# Shaping a minibinder against enoyl-CoA hydratase

How does a small protein hold on to a surface that is greasy in some places and hungry for hydrogen bonds in others? That is the problem at this site on enoyl-CoA hydratase, where a strand edge with open backbone groups runs between hydrophobic helices. Our 69-residue minibinder lays a strand along that edge and a helix beside it.

Here is the target: MSDEDVKRNIYKIGEIFTMVDQLPQPTIAAINGFAFGGGMELALACDFRVAAAGTQMGLTETSLAIIPGAGGTQRLPRLIGQAKALELILTARRLKAEEALEYGLITAVVKKESLLDECMKFADMMLANGPVALQQAKYAVKQGMNADLQTGLQIERKAYEVTIPTEDRLEALAAFGEKRKPNFKGK

And here is the starting binder: MKIKKEIELEDGITIFEWEAEGLKFIGIKKNGIPVLLIDDLDNVKIDEKVLEFLEEVVEYMKEEVKKNQ

Structure prediction before any mutation:
């Protein structure tokens, strides 16, 4: 590949990972093996990361005389702080799942044979809630974090306003008064 | 755009799968709002086929949200 082909390729990867990051739905990366390079960067574009015990992960591109080119230099420090992100990137070292949990890179370490089931249980907890509210809360958190606090609070206000006229909000009030589980429809 | 398998479970829960080039993506949706799982992140190489597949998945997920607005 020419230098221009390499450049075009990494730009495309970055654009697609941004599209994943900006999905309105919650996203979970299930890491059932080794996640390095672009695979790790895809996982970083998701909202949550769950790893099987015995896996390793990292951003090892500097060992290849390049850098993480699809968001790793930006998403990793925003997640685990600058010093730990620089440690991982500049040493190109591999983290075991338990270290990744301690660093805040992943939310849980589970048995390999249980990984999908544990991810599905986590998804079910989110799915028990109002779908519009989930999307708006995710939007408010993620977009608000890209701005100063005052701007973020205005983003939150607009996201909250989207939930006010929903049928689900009225259903939740009715279900509470009737001491039953709400039946959310996503509208 | 290409859902390989869709299984309907209780209470309106649906599991759907995409597979390509040894990669498996699993989504769970309820009432038209999917939660995207990206499974099999073991030595994934982000090549042209993976990128095309991811773009199709993302476009599908965006369209699902529009249908509920």
């Amino acid at each position: 590949m020419s230098d221009e082909d390499v450049k075009r390729n990494i730009y495309k990867i970055g654009e697609i990972f941004t599209m994943v990051d900006q999905l309105p739905q919650p996203t979970i990366a299930a890491i059932n093996g080794f996640a390095f390079g672009g695979g790790m960067e895809l996982a970083l574009a998701c909202d949550f990361r769950v790893a099987a015990a015995g896996t390793q992960m990292g951003l090892t591109e500097t060992s290849l005389a390049i850098i993480p080119g699809a968001g790793g230099t930006q998403r990793l420090p925003r997640l685990i702080g600058q010093a730990k992100a620089l440690e991982l990137i500049l040493t190109a070292r591999r983290l075991k799942a338990e270290e990744a949990l301690e660093y805040g890179l992943i939310t849980a370490v589970v048995k390999k044979e249980s990984l999908l089931d544990e991810c599905m249980k986590f998804a079910d907890m989110m799915l028990a809630n109002g779908p519009v509210a989930l999307q708006q809360a995710k939007y408010a958190v993620k977009q608000g974090m890209n701005a100063d606090l005052q701007t973020g609070l205005q983003i939150e206000r607009k996201a909250y306003e989207v939930t006010i006229p929903t049928e689900d909000r009225l259903e939740a009030l009715a279900a509470f008064g009737e001491k039953r589980k709400p039946n959310f429809k996503g509208k | 755009m290409k859902i390989k398998k869709e299984i309907e479970l209780e209470d309106g829960i649906t599991i759907f799968e995409w597979e390509a080039e040894g990669l498996k993506f699993i989504g769970i949706k309820k009432n038209g709002i999917p939660v995207l799982l990206i499974d099999d992140l073991d030595n994934v190489k982000i090549d042209e086929k993976v990128l095309e597949f991811l773009e199709e998945v993302v476009e599908y997920m965006k369209e699902e949200v529009k249908k509920n607005q």

Every structure and effect on binding here is a prediction model's best guess, and nothing is measured. Mutations are always in the binder, and the residues they touch are the target's. We compare each trial with the working design, the best one so far.

## Ile26Asn, Ile33Val, Leu54Asn

We begin with hydrophobic contacts: Ile26 rests on the target's Leu116, Ile33 on Pro131 and Gln135, and Leu54 on Ile16 and Leu42. The predicted outcome is a large loss of binding.

No reliable pose emerges, so we have no new contacts to inspect. Presumably, polar asparagines make poor partners for those greasy patches.

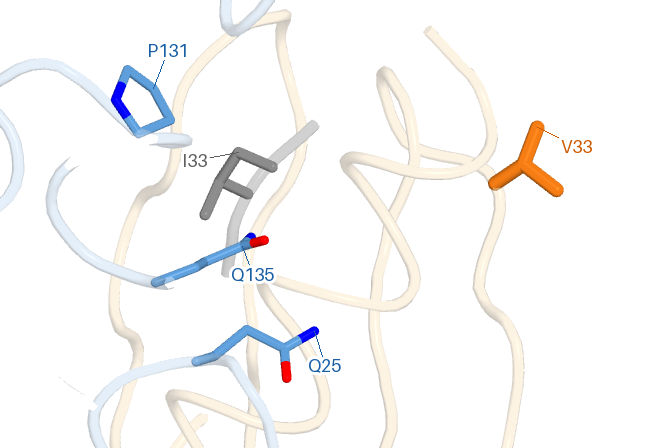
Ile33Val, laid onto the earlier pose near target Gln25, Pro131 and Gln135, with the old side chain gray, the new one orange and target residues blue. Throughout, dashed lines are the polar contacts of just the one model drawn; only those that persist from model to model count as bonds in the text.

## Asn31Asp, Val58Leu, Val65Ser

Asn31 hydrogen-bonds to the backbone of target Phe184, Val58 sits against Met19, Val20 and Leu23, and Val65 against Pro24 and Gln25. Relative to the working design, predicted binding deteriorates.

Leu58 keeps the same partners, but Asp31 loses the hydrogen bond and Ser65 lets go of Gln25. Aspartate lacks asparagine's side-chain donor, which may be part of the cost.

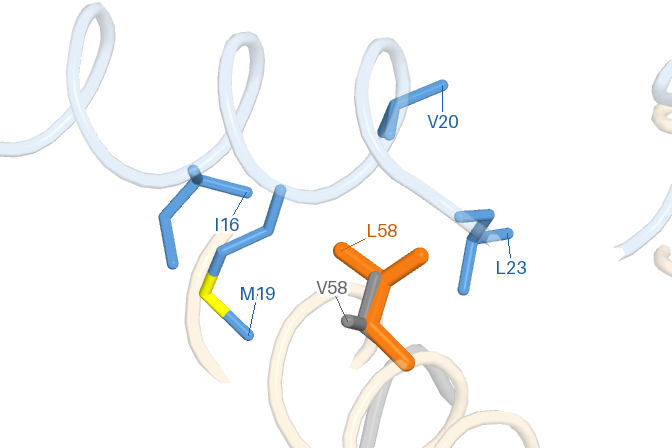
Val58Leu beside target Ile16, Met19, Val20 and Leu23.

## Pro34Met, Leu51Lys, Met61Pro

Pro34 and Met61 both touch target Gln25, Met61 also through a backbone hydrogen bond, while Leu51 covers Ile13 and Ile16. These mutations make for a much worse binder in the prediction.

The complex cannot be placed with confidence. A charge facing isoleucines and a proline inside the binder's helix are both plausible culprits.

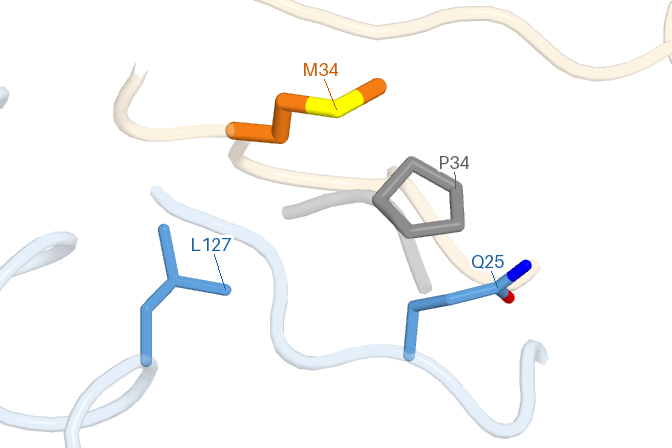
Pro34Met, laid onto the earlier pose near target Gln25 and Leu127.

## Asn31Gln, Ile33Leu

Asn31 bonds to the target's Phe184 backbone and touches Lys185; Ile33 meets Pro131 and Gln135. What are the consequences? Predicted binding holds about level.

Gln31 hydrogen-bonds to Asn183 instead, and Leu33 adds Gln25 to its partners. Keeping an amide and a hydrophobe seems to preserve both roles. The starting binder remains our working design.

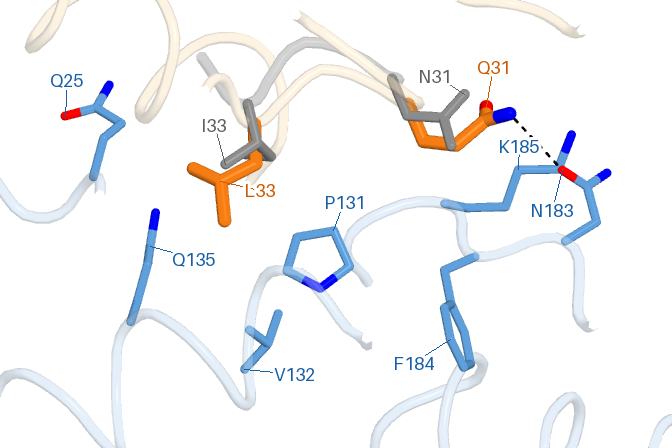
Ile33Leu and Asn31Gln among target Gln25, Pro131, Gln135, Asn183, Phe184 and Lys185.

## Asp39Ile, Tyr60Phe

Asp39 only grazes target Ala30 and Asn32, and Tyr60 has no steady partner. The computed outcome is a large gain in binding, and we carry both mutations forward.

Ile39 packs against Cys46, and its backbone pairs with Ile28 and Ala30. That pairing previously belonged to the binder's Ile38, so the strand appears to have slid by one residue. Isoleucine favors strands and tolerates burial far better than aspartate, a likely explanation. Phe60 stays off the target, although we cannot exclude an indirect contribution.

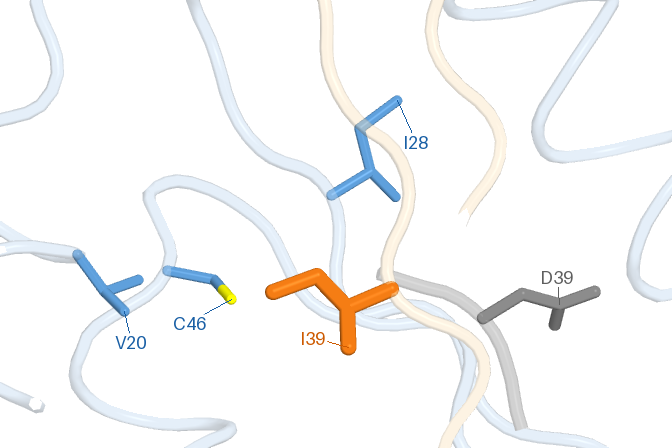
Asp39Ile near target Val20, Ile28 and Cys46, with the old binder laid onto the new pose.

## Pro34Ile, Asp42Ile, Leu51Phe

Pro34 now makes a backbone hydrogen bond to target Gln25, Asp42 brushes Asn32 and Gly33, and Leu51 covers Ile13 and Ile16. Against the new working design, predicted binding deteriorates sharply.

Neither new isoleucine makes much contact, and the Gln25 bond disappears. Phe51 reaches Lys12 as well, but added hydrophobic bulk seems a poor trade in this combination.

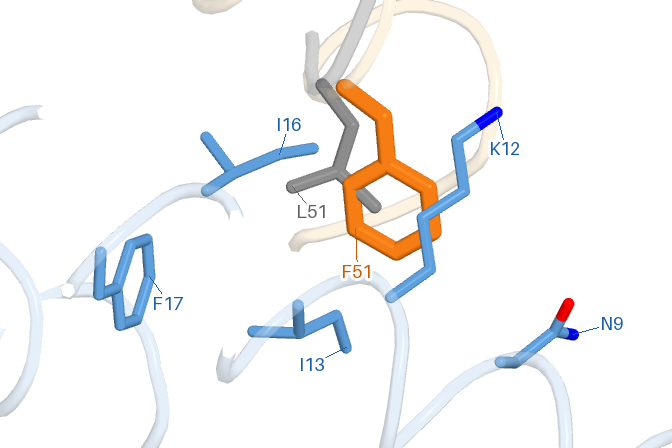
Leu51Phe beside target Asn9, Lys12, Ile13, Ile16 and Phe17.

## Ile26Pro, Val35Leu, Glu59Met

Ile26 touches target Leu116, Val35 touches Leu127 and Pro131, and Glu59 touches Met19. The replacements make for a far weaker predicted binder.

All keep their partners, yet the binder's Lys30 and Asn31 lose hydrogen bonds to the target's backbone. Proline may distort its strand, shifting these neighbors.

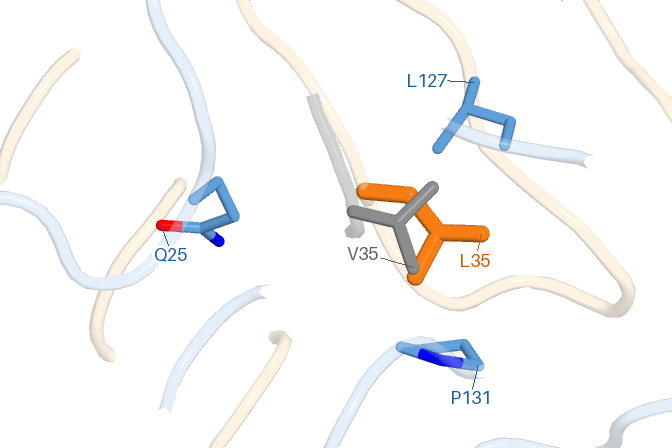
Val35Leu near target Gln25, Leu127 and Pro131.

## Val35Gln, Leu41Arg

Val35 lies on target Leu127 and Pro131. Leu41 packs against Leu42 and Ala43, with backbone bonds to Ala30, Asn32 and Gly33. Here the consequence is that modelled binding worsens.

Gln35 keeps its partners, while Arg41 turns toward Ala35 and Gly39 and bonds to the Phe34 backbone. New hydrogen bonds probably fail to repay the lost hydrophobic packing.

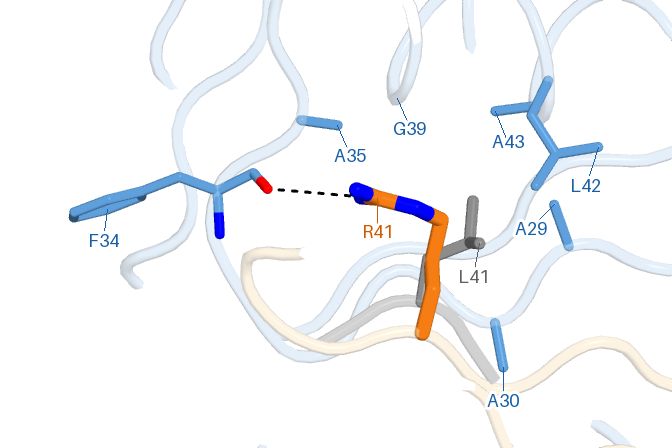
Leu41Arg among target Ala29, Ala30, Phe34, Ala35, Gly39, Leu42 and Ala43.

## Ile38Val, Val44Leu, Val58Glu

Ile38 contacts target Ile28 and Cys119, Val44 skims Phe34 and Gly39, and Val58 nestles against Met19, Val20 and Leu23. The predicted outcome is a heavy loss of binding.

Val38 no longer reaches Cys119, Leu44 remains peripheral, and Glu58 retains only Met19. Both a shorter side chain and a charged one plausibly leave greasy surface poorly covered.

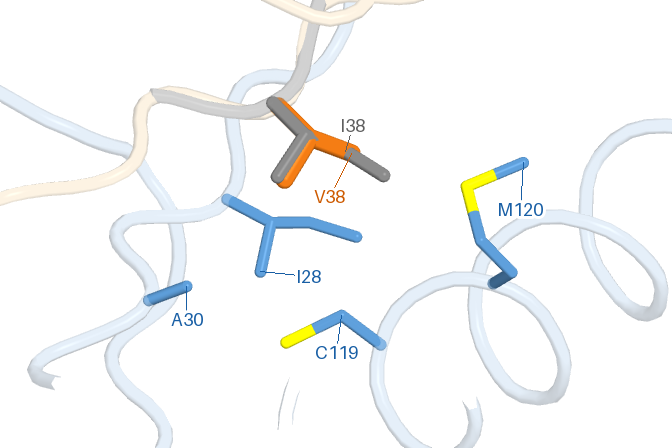
Ile38Val beside target Ile28, Ala30, Cys119 and Met120.

## Lys24Met, Leu54Ile, Val65Asn

Lys24 hardly meets target Leu116, and Val65 hardly meets Gln25 and Gln135, whereas Leu54 engages Ile16, Phe17, Val20 and Leu42. Predicted binding persists essentially unchanged, so we keep the working design.

Met24 stays marginal, Ile54 retains Ile16 and Leu42, and Asn65 hydrogen-bonds to Gln135. Small gains and losses may cancel. Unlike asparagine earlier, isoleucine keeps position 54 hydrophobic.

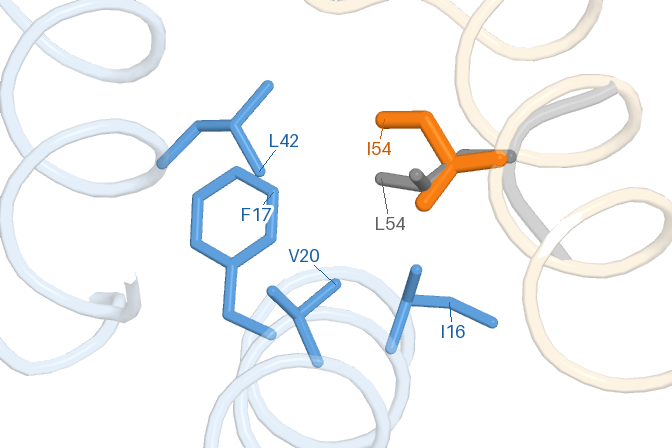
Leu54Ile near target Ile16, Phe17, Val20 and Leu42.

## Asn31Asp, Ile39Pro, Phe53Val

Asn31 bonds to the target's Phe184 backbone, Ile39 pairs with Ile28 and Ala30, and Phe53 has no regular contact. The set makes for a much poorer binder in the model.

The whole pose changes: Asp31 disengages, Pro39 lands on Pro26 and Leu127, and Val53 meets Met19, Val20 and Leu23. Proline has no backbone NH to donate, which probably breaks the strand pairing.

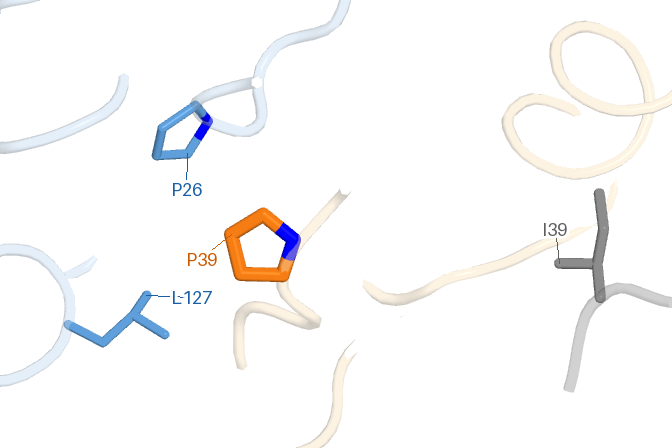
Ile39Pro near target Pro26 and Leu127, with the old binder laid onto the new pose.

## Leu23Tyr, Val44Ile, Glu59Met

The binder's Leu23 grazes target Leu42, Val44 grazes Phe34 and Gly39, and Glu59 lies on Met19. As for the consequences, predicted binding worsens greatly.

Tyr23 has no steady contact, Ile44 remains marginal, and Met59 keeps Met19. The binder's Asp40 loses its hydrogen bond to target Asn32, but the contacts do not really explain so large a drop.

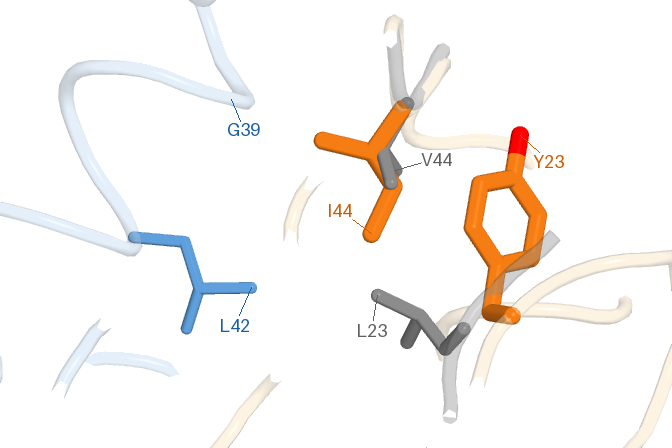
Val44Ile and Leu23Tyr near target Gly39 and Leu42.

## Val35Ile, Ile39Glu

Val35 rests on target Leu127 and Pro131, while Ile39 pairs with the target's strand and touches Cys46. The computed outcome is a steep loss of binding.

Ile35 shifts to Pro26 and Leu127. Glu39 loses the pairing and only brushes Ala30 and Leu116. As with the original aspartate, an acid here probably resists burial.

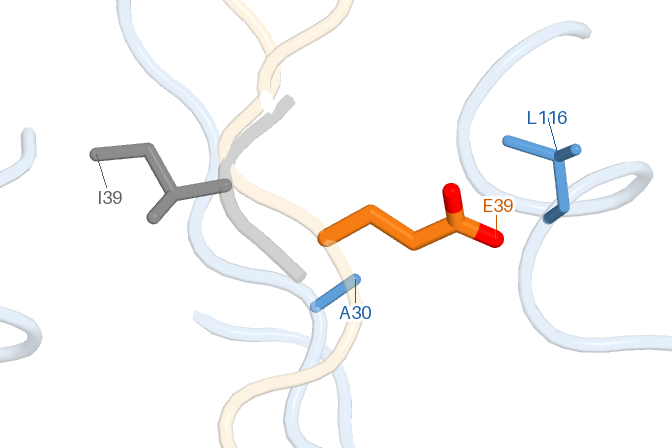
Ile39Glu near target Ala30 and Leu116, with the old binder laid onto the new pose.

## Phe16Thr, Leu36Ala, Asp42Ser

Phe16 is off the interface, Leu36 touches target Pro26, Ala123 and Met126, and Asp42 skirts Asn32 and Gly33. Relative to the working design, predicted binding improves, and we adopt all these mutations.

Thr16 stays off the target, Ala36 keeps only Ala123, and Ser42 hydrogen-bonds to the Asn32 backbone. The binder's Ile13 also picks up target Leu127. The new bond may help, or alanine may let the strand settle closer; we cannot separate these effects.

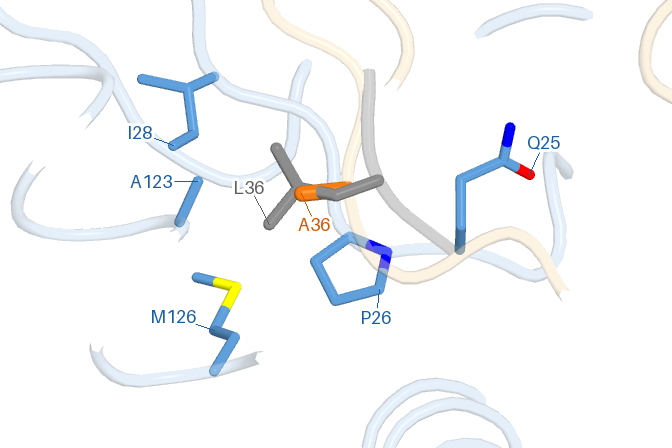
Leu36Ala among target Gln25, Pro26, Ile28, Ala123 and Met126.

## Pro34Ser, Val35Ile, Leu37Ile

Pro34 touches target Gln25 and makes a backbone bond to Gln135. Val35 contacts Met126, Leu127 and Pro131, and Leu37 pairs with Pro26 and Ile28 while touching Thr27. These mutations make for a better predicted binder, our new working design.

Ser34 hydrogen-bonds to Gln25, Ile35 keeps its partners, and Ile37 adds Leu23 and Gln25 while staying paired. Branching close to the backbone plausibly suits this strand. Notice that Val35Ile also appeared in a losing trial, alongside Ile39Glu, so context matters.

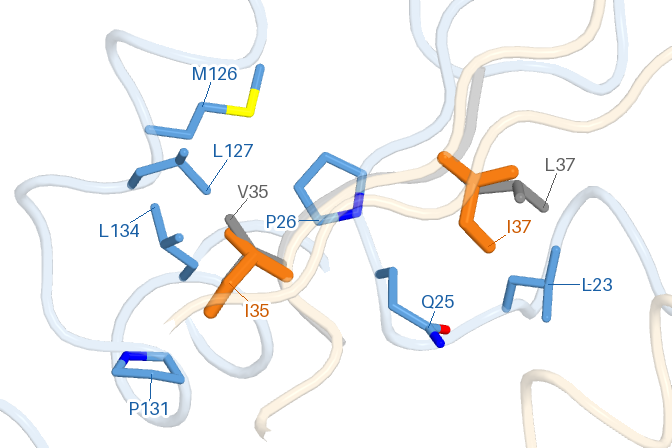
Val35Ile and Leu37Ile among target Leu23, Gln25, Pro26, Met126, Leu127, Pro131 and Leu134.

## Asn43Ser, Ile46Gln

Asn43 hydrogen-bonds to the target's Phe34 backbone, and Ile46 sits on Ile13, Phe17 and Gly38. The consequence this time is that modelled binding worsens markedly.

Ser43 loses steady contact, Gln46 releases Phe17, and the binder's Ser42 loses its bond to target Asn32. This loop seems to rely on both polar and hydrophobic anchoring.

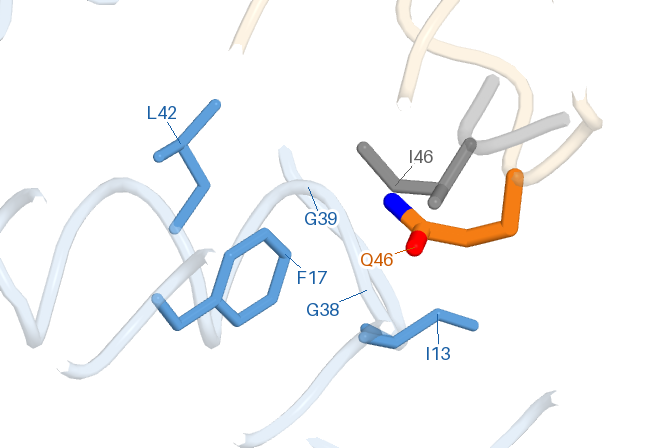
Ile46Gln near target Ile13, Phe17, Gly38, Gly39 and Leu42.

## Ile15Val, Ile35Val, Ile39Val

Ile15 touches target Met120, Ile35 touches Met126, Leu127 and Pro131, and Ile39 pairs with Ile28 and Ala30. The predicted outcome is a loss of binding.

Val15 loses Met120, and Val39 touches Ala30 without the backbone pairing. Val35 trades Pro131 for Pro26, Ile28 and Ala123. The shorter side chains apparently let the strand slip into a less favorable position.

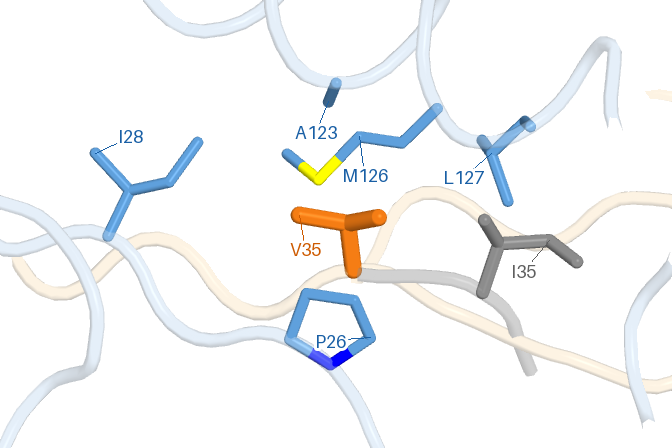
Ile35Val among target Pro26, Ile28, Ala123, Met126 and Leu127, with the old binder laid onto the new pose.

## Ile26Glu, Ile35Phe, Val44Thr

Ile26 rests on target Leu116, Ile35 on Met126, Leu127 and Pro131, and Val44 just reaches Gly39. Relative to the working design, predicted binding deteriorates.

Glu26 only grazes Leu116 and Met120, Phe35 exchanges Met126 for Leu134, and Thr44 meets Ala35. A charge beside leucine and a bulky ring on the strand could each contribute.

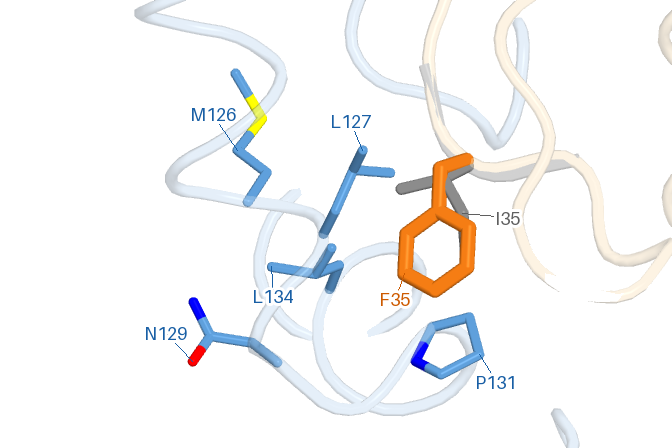
Ile35Phe near target Met126, Leu127, Asn129, Pro131 and Leu134.

## What this target wants

The best design combines Asp39Ile and Tyr60Phe with Phe16Thr, Leu36Ala and Asp42Ser, then Pro34Ser, Val35Ile and Leu37Ile. It is predicted to bind far better than the starting binder, with a confidently modelled interface.

Here is its sequence: MKIKKEIELEDGITITEWEAEGLKFIGIKKNGISIAIIIDLSNVKIDEKVLEFLEEVVEFMKEEVKKNQ

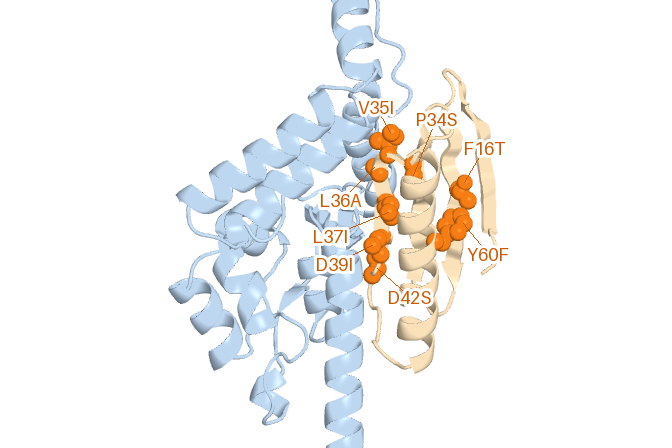
The final complex, with the target pale blue, the binder pale orange and side chains that differ from the start as orange spheres.

The predictions favor, above all, a well-paired strand, with binder Ile37 and Ile39 bonding to the backbone of target Pro26, Ile28 and Ala30. Around it they favor medium-sized aliphatic side chains. Binder positions 15, 26, 35 and 38 cover the target's helix from Leu116 to Leu127, position 41 meets Leu42 and Ala43, and positions 46, 51, 54 and 58 cover the stretch from Ile13 to Leu23.

At the rim, they favor neutral hydrogen-bonding residues: an amide at binder position 31, serines at 34 and 42, and asparagine at 43.

They disfavor acids at binder position 39, new prolines in strands or the helix, and polar or charged groups on the greasy patches. Because every trial changes several residues together, these position-by-position preferences remain inferences.